# Mutations in a minibinder against a ribonuclease P protein

The target is the ribonuclease P protein component from Planctomycetota.

Target sequence: MTTYKFSKKSRISSKNDFKAIMDYKLFFRNELMTLYMAPKIRAESRFAVSISSKTAPAAVRNRLKRLAREAFRLSRDEIAGDFDYFIIYSARLSKRADSDINPVRGKKSKMSGGRNNQSASNGIKKITLSEVKRGFVTLAEQGRRRFEKEQNK

Starting binder sequence: SEEEEAERQANIMQDAVQNMLEDRLEERLKGKLSKRERARAIRREVRRFKRAIRRKRREVKRKGKSQDFVKDAMFEFLDAQ

Structure prediction before any mutation:
């Protein structure tokens, strides 16, 4: 799968673009991400994604950023084209791995070693494109509705 | 409070700019340095970025200026790379 290209023109990369999104303060959150939105200030809708270096190793962060860019590209027909979008992955993803999959809540009656050296980030490595896309589209629709409500007062 | 919200926004932006700095350095250094050398160079530049922004935050707080000056400094650092 190497033929699909994400246009550099779709990337938020300038101070003015970034400040416009952050200063607009329209944002919504779910368990995966916070999405910031603002009316676009250029001809095309633009996108950025961020994840803190404390959340995961570089390879995992790079994968998640690729998933977000792909979700944006694949969602163009489902989201409003009049906005710039900025995704911030949740810092809680570093804790998601083992508690969300199938937590055994049983009280320990005995413990032979007490070693819970799980490979951290297992759940974060299992995050799928479908999850990211669904979360992004849902939040983007919430933002569009809020924007239109304020415009139609 | 408005000051707390402005500082929160600046923290979010700092992480975003750091991500952009890392991505730009990786692209520029790929093919020029080994993977280990790139990681080391990127860590060094990220440390310099964090130090410069921490210094700017202290200056802005001492002078009672808005967080916009901190945000400007972040992108000035990024654009100089």
């Amino acid at each position: 799968m190497t033929t699909y290209k994400f246009s550099k023109k779709s990337r938020i990369s300038s101070k003015n673009d970034f400040k416009a999104i952050m200063d607009y303060k329209l944002f919504f959150r779910n368990e995966l991400m916070t999405l910031y939105m603002a009316p676009k200030i250029r001809a095309e809708s633009r996108f950025a994604v961020s994840i803190s270096s404390k959340t995961a190793p570089a390879a995992v962060r790079n994968r998640l950023k690729r998933l977000a860019r792909e979700a944006f590209r694949l969602s163009r027909d489902e989201i409003a084209g009049d906005f710039d979008y900025f995704i911030i992955y949740s810092a809680r993803l570093s804790k998601r791995a083992d508690s969300d999959i199938n937590p055994v809540r049983g009280k320990k009656s005995k413990m032979s070693g007490g070693r819970n050296n799980q490979s951290a980030s297992n759940g974060i490595k299992k995050i799928t494109l479908s999850e990211v896309k669904r979360g992004f589209v849902t939040l983007a629709e919430q933002g569009r509705r809020r924007f239109e409500k304020e415009q139609n007062k | 409070s408005e000051e707390e919200e402005a500082e929160r926004q600046a923290n979010i932006m700092q992480d975003a700019v750091q991500n952009m700095l890392e991505d730009r350095l990786e692209e520029r250094l790929k093919g020029k340095l080994s993977k280990r050398e790139r990681a080391r160079a990127i860590r060094r530049e990220v440390r310099r970025f964090k130090r410069a922004i921490r210094r700017k935050r202290r200056e802005v707080k001492r002078k009672g200026k808005s967080q916009d000056f901190v945000k400007d400094a972040m992108f000035e650092f990024l654009d100089a790379q």

All structures and changes in binding described here are predicted, not measured.

## Trial 1: E22R

E22R reverses the charge of Glu22, which lies in the binder's first helix and forms a salt bridge with the target's Arg61. Given this mutation, the variant is expected to fall far short of the running best, at present the starting design, in binding the target. No reliable bound arrangement emerges. An attractive pair has probably become a repulsive one, although losing the carboxylate may be damaging enough by itself.

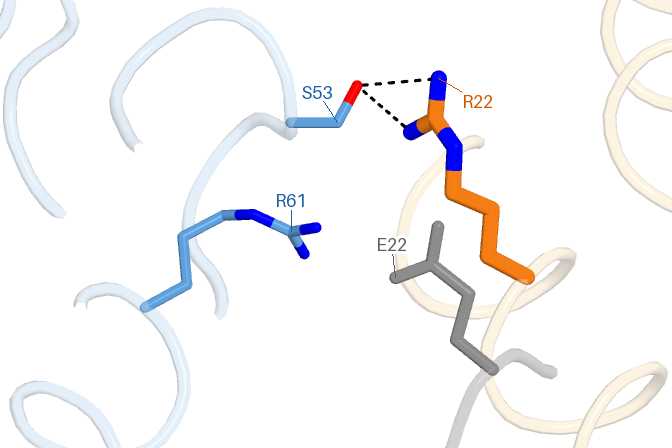
E22R near the target's Ser53 and Arg61, with the old side chain gray, the new one orange and target residues blue. Here and below, any dashes link polar atoms that lie close in one sampled model; the text goes by what most predictions agree on, which may be fewer bonds.

## Trial 2: N19S

N19S shortens Asn19, a first-helix residue that rests against the target's Ser50 and hydrogen-bonds to Lys65 and the backbone of Ile51. With N19S, the predicted affinity of the binder for the target falls. The variant cannot be placed with confidence. Serine can form hydrogen bonds, but it probably lacks the reach to span partners that an amide, being both donor and acceptor, engages together.

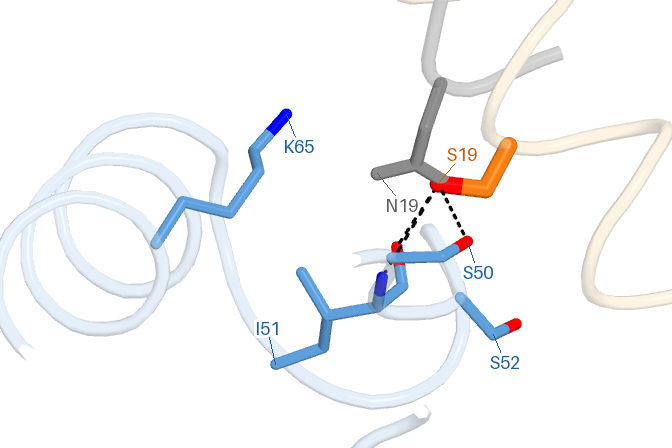
N19S with the target's Ser50, Ile51, Ser52 and Lys65.

## Trial 3: D23W

D23W puts tryptophan in place of Asp23, which pairs with the target's Lys65 and Arg69 from the first helix. Relative to the running best, the mutation is predicted to make the binder a far poorer one. Its position on the target becomes uncertain. A bulky, neutral indole cannot balance these positive charges and may also crowd the site.

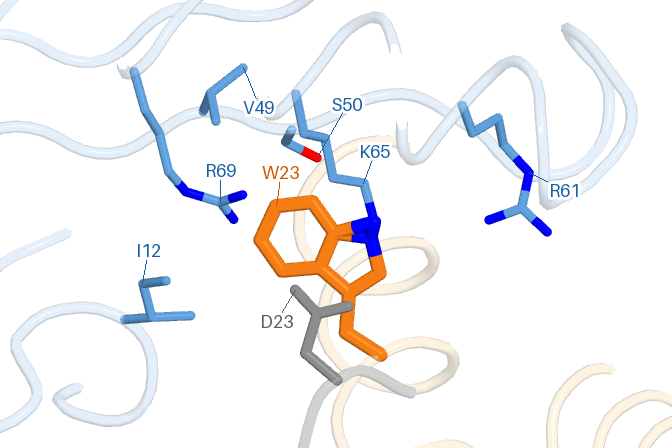
D23W among the target's Ile12, Val49, Ser50, Arg61, Lys65 and Arg69.

## Trial 4: D15Y

D15Y enlarges Asp15, a first-helix residue that only grazes the target's Ser50 and Ser52. Given D15Y, the variant is expected to bind far less well than the running best. No dependable complex is obtained, and such light original contacts do not explain the size of the loss. The ring may not fit, or the negative charge may matter near so basic a target.

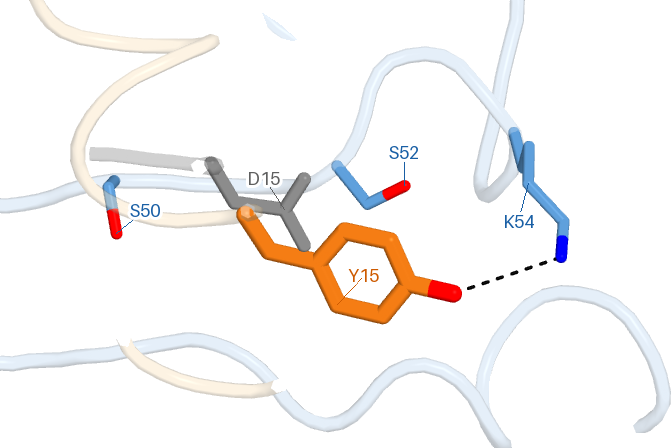
D15Y beside the target's Ser50, Ser52 and Lys54.

## Trial 5: D72A

D72A trims Asp72, in the binder's third helix, removing the carboxylate that forms a salt bridge with the target's Lys15. With this mutation, the computed affinity falls sharply. The binding mode is left unresolved. Alanine suits helices and is too small to cause crowding, so the missing charge pair is the likely cause.

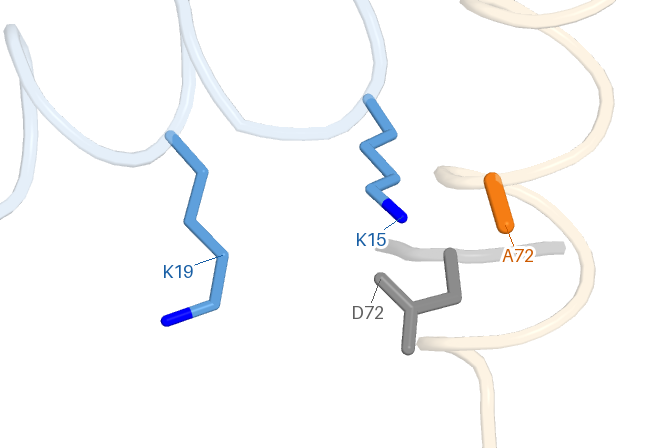
D72A with the target's Lys15 and Lys19.

## Trial 6: D72L

D72L replaces the same aspartate, the partner of the target's Lys15, with a nonpolar side chain of similar branched shape. Relative to the running best, D72L yields a much poorer predicted binder. Again there is no trustworthy placement. Since leucine fares as badly as alanine, the position appears to need the carboxylate itself, and filling the space is no substitute.

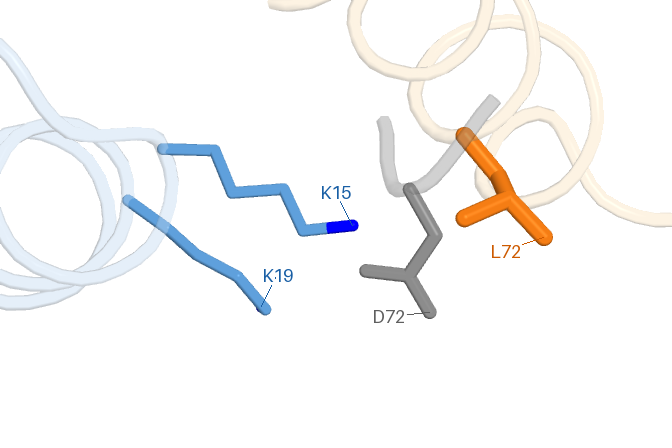
D72L with the target's Lys15 and Lys19.

## Trial 7: F75W

F75W widens the ring of Phe75, which lies in the third helix against the target's Ser14, Lys15 and Phe18. Given F75W, the variant is expected to fall well short of the running best. How it would sit on the target is unclear. Tryptophan preserves aromatic character, so the loss suggests a site sensitive to exact size and shape.

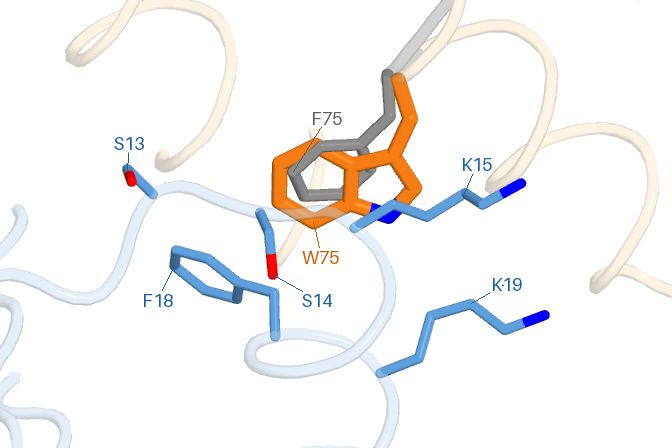
F75W, with the variant overlaid on the earlier design's pose, near the target's Ser13, Ser14, Lys15, Phe18 and Lys19.

## Trial 8: E22A

E22A returns to the binder's Glu22, this time removing its salt bridge with the target's Arg61 without introducing a positive charge. With E22A, the predicted affinity drops steeply. As with arginine, no convincing complex forms. Repulsion is therefore not needed to explain the earlier result, and the loss of the acidic group seems sufficient in both cases.

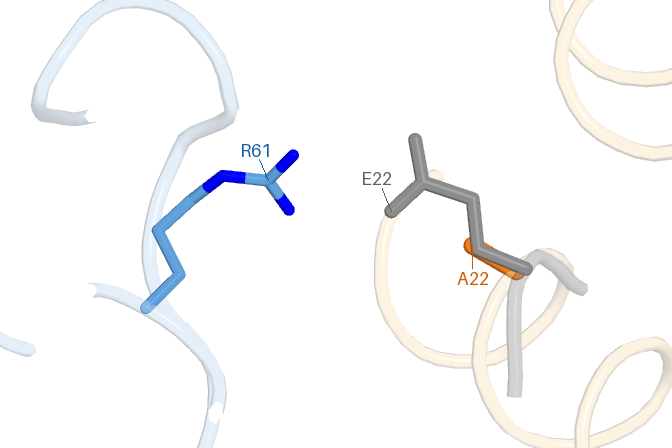
E22A opposite the target's Arg61.

## Trial 9: D68E

D68E adds a methylene group to Asp68, a third-helix residue in marginal contact with the target's Lys19. Relative to the running best, the mutation makes the binder a better one in the prediction. Glu68 forms salt bridges with the target's Lys15 and Lys19. The charge is unchanged, so the gain probably comes from a longer reach that brings the carboxylate up to the lysines. D68E is carried forward in the new running best.

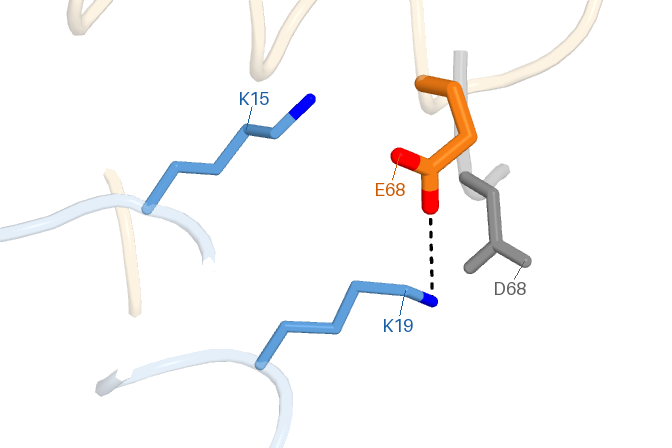
D68E with the target's Lys15 and Lys19.

## Trial 10: F75M

F75M substitutes a flexible nonpolar chain for the binder's Phe75 ring, which lies against the target's Ser14, Lys15 and Phe18. Given F75M, the variant is expected to bind much more weakly than the running best.

Met75 still meets Lys15 and Phe18 but not Ser14. Elsewhere, the binder's Met13 parts from the target's Met22, and its Gln18 and Lys50 lose hydrogen bonds to the target's Ser53. Taken with the tryptophan result, this suggests that the phenyl ring's particular shape helps to seat the whole binder.

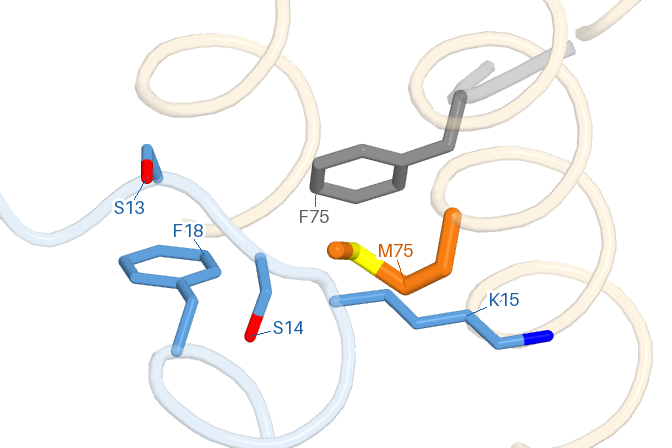
F75M near the target's Ser13, Ser14, Lys15 and Phe18.

## Trial 11: I12A

I12A cuts back Ile12, which extends from the binder's first helix into a hydrophobic patch formed by the target's Met22, Tyr36, Phe86 and Ile88. With I12A, the modelled affinity falls.

Ala12 merely brushes the target's Met22, Ser50, Phe86 and Ile88. The binder's Glu22 gains a salt bridge to Lys65, but its Glu5 loses one to Lys25 and its Gln18 loses the hydrogen bond to Ser53. A methyl group probably buries too little of the patch.

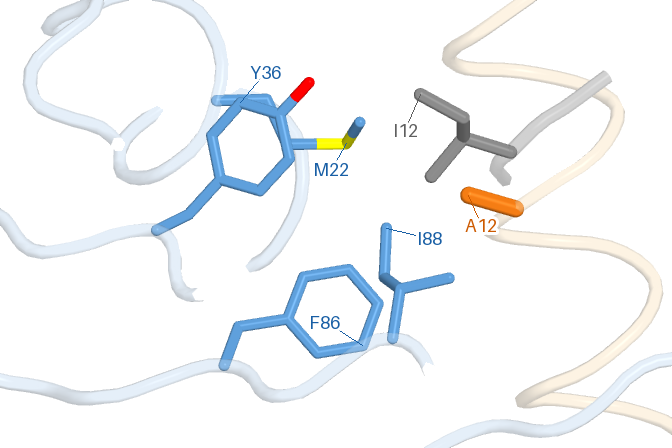
I12A with the target's Met22, Tyr36, Phe86 and Ile88.

## Trial 12: I12P

I12P places proline at the same binder position, where isoleucine covers the target's Met22, Tyr36, Phe86 and Ile88. Relative to the running best, this mutation is predicted to give a far poorer binder. The complex is no longer well defined. Proline gives up bulk, as alanine does, and also lacks the backbone NH needed for helical hydrogen bonding, which may account for the heavier loss.

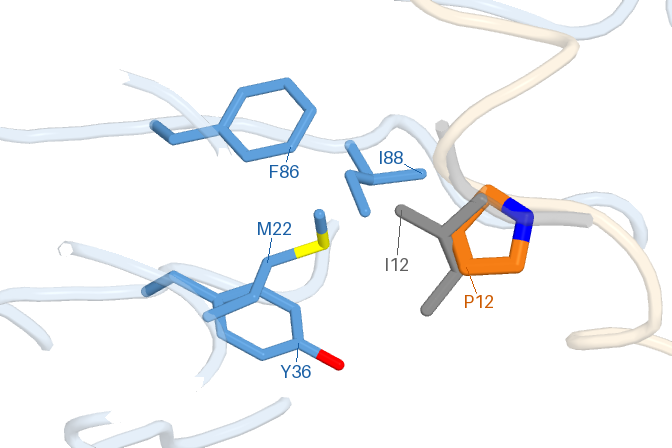
I12P, with the variant superposed on the earlier design's pose, near the target's Met22, Tyr36, Phe86 and Ile88.

## Trial 13: V46E

V46E introduces a charge at Val46, a residue of the binder's second helix that makes no consistent contact with the target. Given V46E, the variant is expected to surpass the running best in binding.

Glu46 forms a salt bridge with the target's Arg61. The binder's Glu22 now also pairs with Lys65, its Asn19 lies against that lysine, and its Lys71 meets Lys15, although its Ile12 loses touch with Tyr36. The likely benefit is added negative charge at a basic cluster, supplied from a previously idle position. V46E joins D68E in the running best.

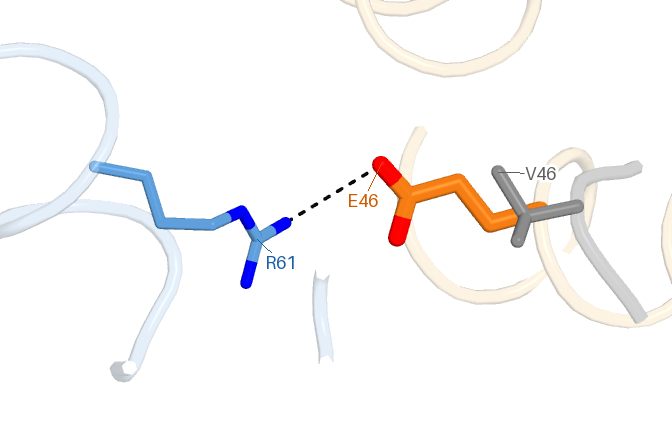
V46E opposite the target's Arg61.

## Trial 14: A39L

A39L enlarges Ala39, another second-helix residue without a lasting contact to the target. With A39L, the predicted affinity rises. Leu39 settles against the target's Ala58 and Ala59, and the binder's Glu46 gains a hydrogen bond to Ser53. Leucine probably closes a gap that alanine cannot span, burying a small nonpolar surface. The running best now carries D68E, V46E and A39L.

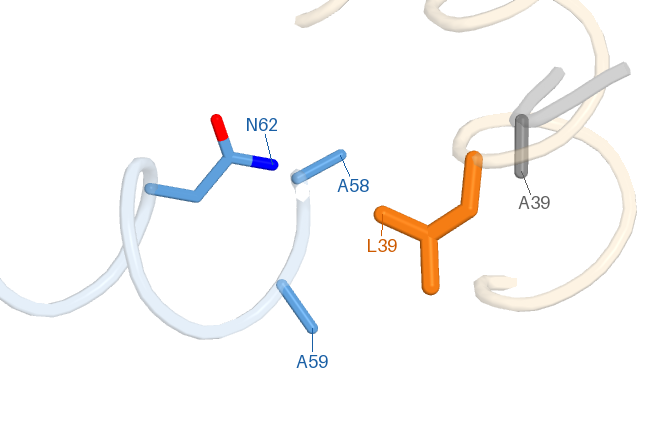
A39L beside the target's Ala58, Ala59 and Asn62.

## Trial 15: K71H

K71H alters Lys71, a third-helix residue that leans on the target's Lys15 and brings its positive charge close to Lys19. Relative to the running best, K71H gives a roughly equivalent predicted binder.

His71 keeps the Lys15 contact without the close approach of like charges. However, the binder's Gln9 loses contact with the target's Met22, and its Phe75 with Phe18. These effects may cancel, or the repulsion may have been mild. The running best retains lysine.

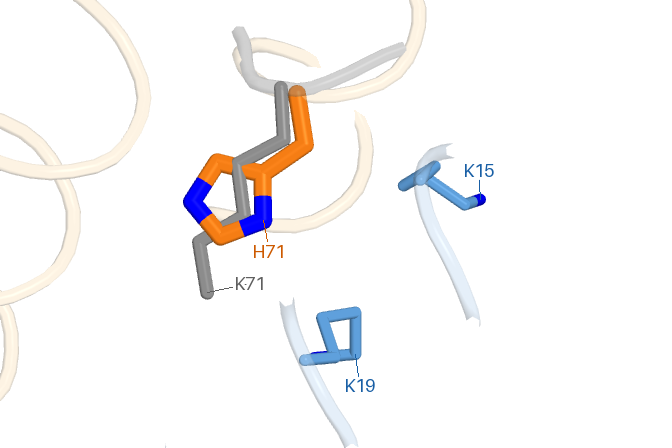
K71H with the target's Lys15 and Lys19.

## Trial 16: F69E

F69E makes Phe69 acidic, at a third-helix position with no persistent target contact. Given F69E, the variant is expected to fall short of the running best.

Glu69 finds no partner either. The binder's Asn19 gains a hydrogen bond to the target's Ser50, while the salt bridges from its Glu5 to Lys25 and its Glu68 to Lys15 disappear, as does the hydrogen bond from its Gln9 to the target's Asp23. The effect seems indirect, and the phenylalanine may help hold the binder's helices in place.

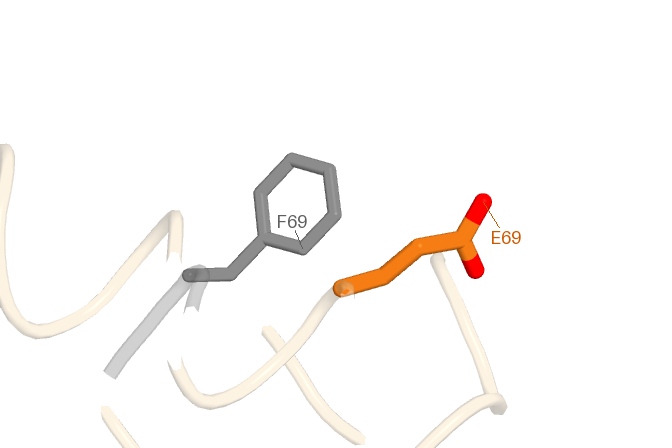
F69E, with the old binder overlaid on the new pose and no target residue close enough to be drawn.

## Trial 17: M20Y

M20Y exchanges the flexible Met20, which lies in the binder's first helix against the target's Ser13 and Phe18, for an aromatic residue. With M20Y, the computed affinity falls a long way. Tyr20 touches Phe18 but not Ser13, and the binder adopts a different orientation. The rigid ring probably cannot fit the space to which methionine conforms.

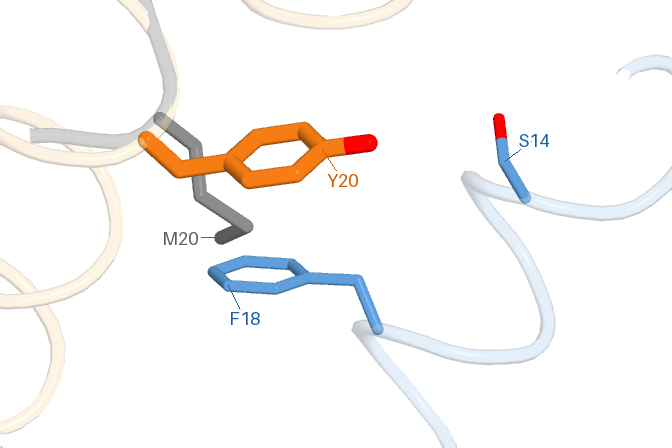
M20Y, with the old binder superposed on the new pose, near the target's Ser14 and Phe18.

## Trial 18: E26M

E26M removes the charge of Glu26, a first-helix residue that just skims the target's Asn62. Relative to the running best, the mutation leaves predicted binding about the same. Met26 has an equally faint contact with Asn62. An acid with no basic partner appears dispensable here, and methionine finds little to bury. The mutation is not retained.

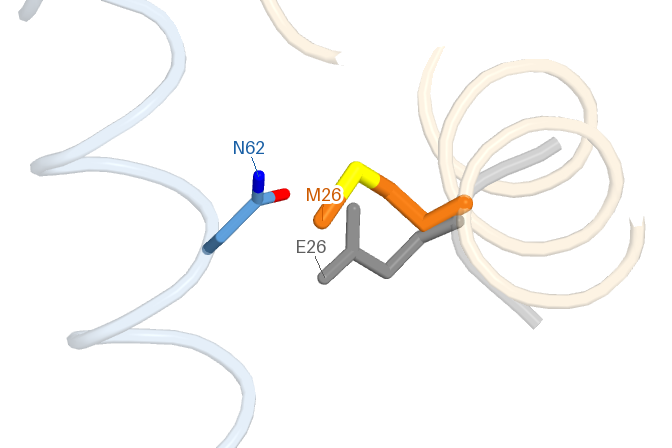
E26M next to the target's Asn62.

## Trial 19: E68W

E68W replaces the binder's Glu68, which in the running best forms a salt bridge with the target's Lys15. Given E68W, the variant is expected to bind less well than the running best.

Trp68 lies along the target's Lys15 and Lys19, and the binder's Lys71 no longer approaches Lys19 closely. Contact between a ring and these lysines apparently does not repay the lost charge pair. Together with D68E, this suggests that the position benefits from both reach and negative charge. Glutamate stays.

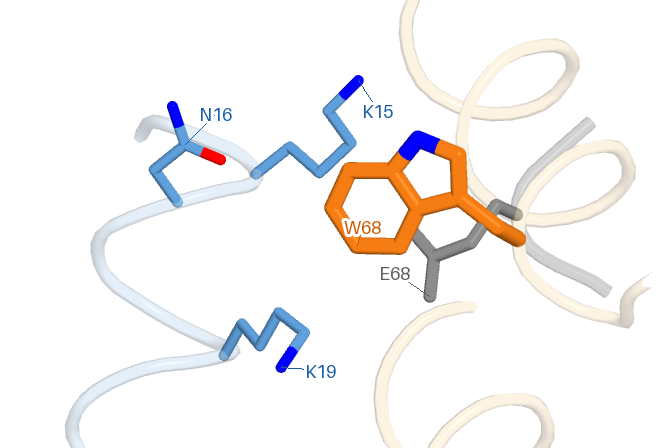
E68W with the target's Lys15, Asn16 and Lys19.

## The resulting design

The best design overall combines A39L, V46E and D68E. It is predicted to bind far better than the starting design, and its interface is modelled with confidence.

Final binder sequence: SEEEEAERQANIMQDAVQNMLEDRLEERLKGKLSKRERLRAIRREERRFKRAIRRKRREVKRKGKSQEFVKDAMFEFLDAQ

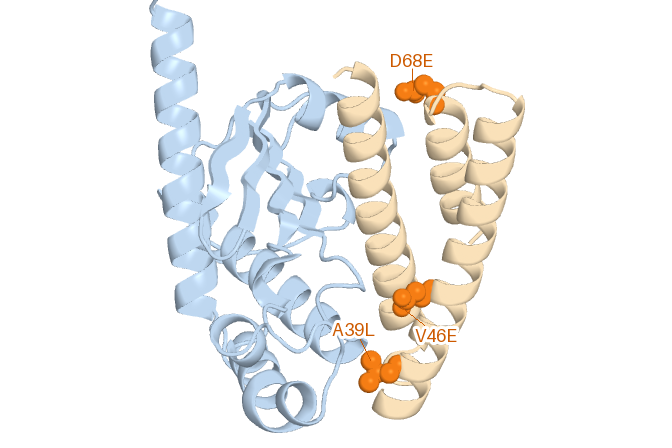
The whole final complex, with the target pale blue, the binder pale orange and the side chains that differ from the start as orange spheres.

## What the target wants from a binder

The predictions favor acidic side chains placed within reach of the target's basic clusters. The binder's Glu22, Asp23 and Glu46 serve the cluster of Arg61, Lys65 and Arg69, while its Glu68 and Asp72 serve Lys15. Its Glu5 and Glu27 also pair with Lys25 and Arg11, though neither was varied. Placement seems to matter more than net charge, since an unpartnered acid contributes little at binder position 26 and is unfavorable at 69.

At nonpolar sites, the predictions favor a close fit. Binder position 12 needs isoleucine's bulk over the target's Met22, Phe86 and Ile88. Methionine at 20 and phenylalanine at 75 suit the surface around the target's Phe18, and leucine at 39 reaches its Ala58 and Ala59. The binder's Asn19 supplies an amide long enough to engage the target's Ile51 backbone and Lys65.

The changes to avoid, on these predictions, are neutralizing or reversing a paired acid, shortening the binder's Asn19 or Ile12, and putting proline at position 12. Larger aromatic rings are also disfavored at binder positions 15, 20 and 75, as is trading Phe75 for methionine. The most promising openings appear to be positions that fall just short of the target, where a longer side chain of matching chemistry adds a contact while leaving the main ones in place.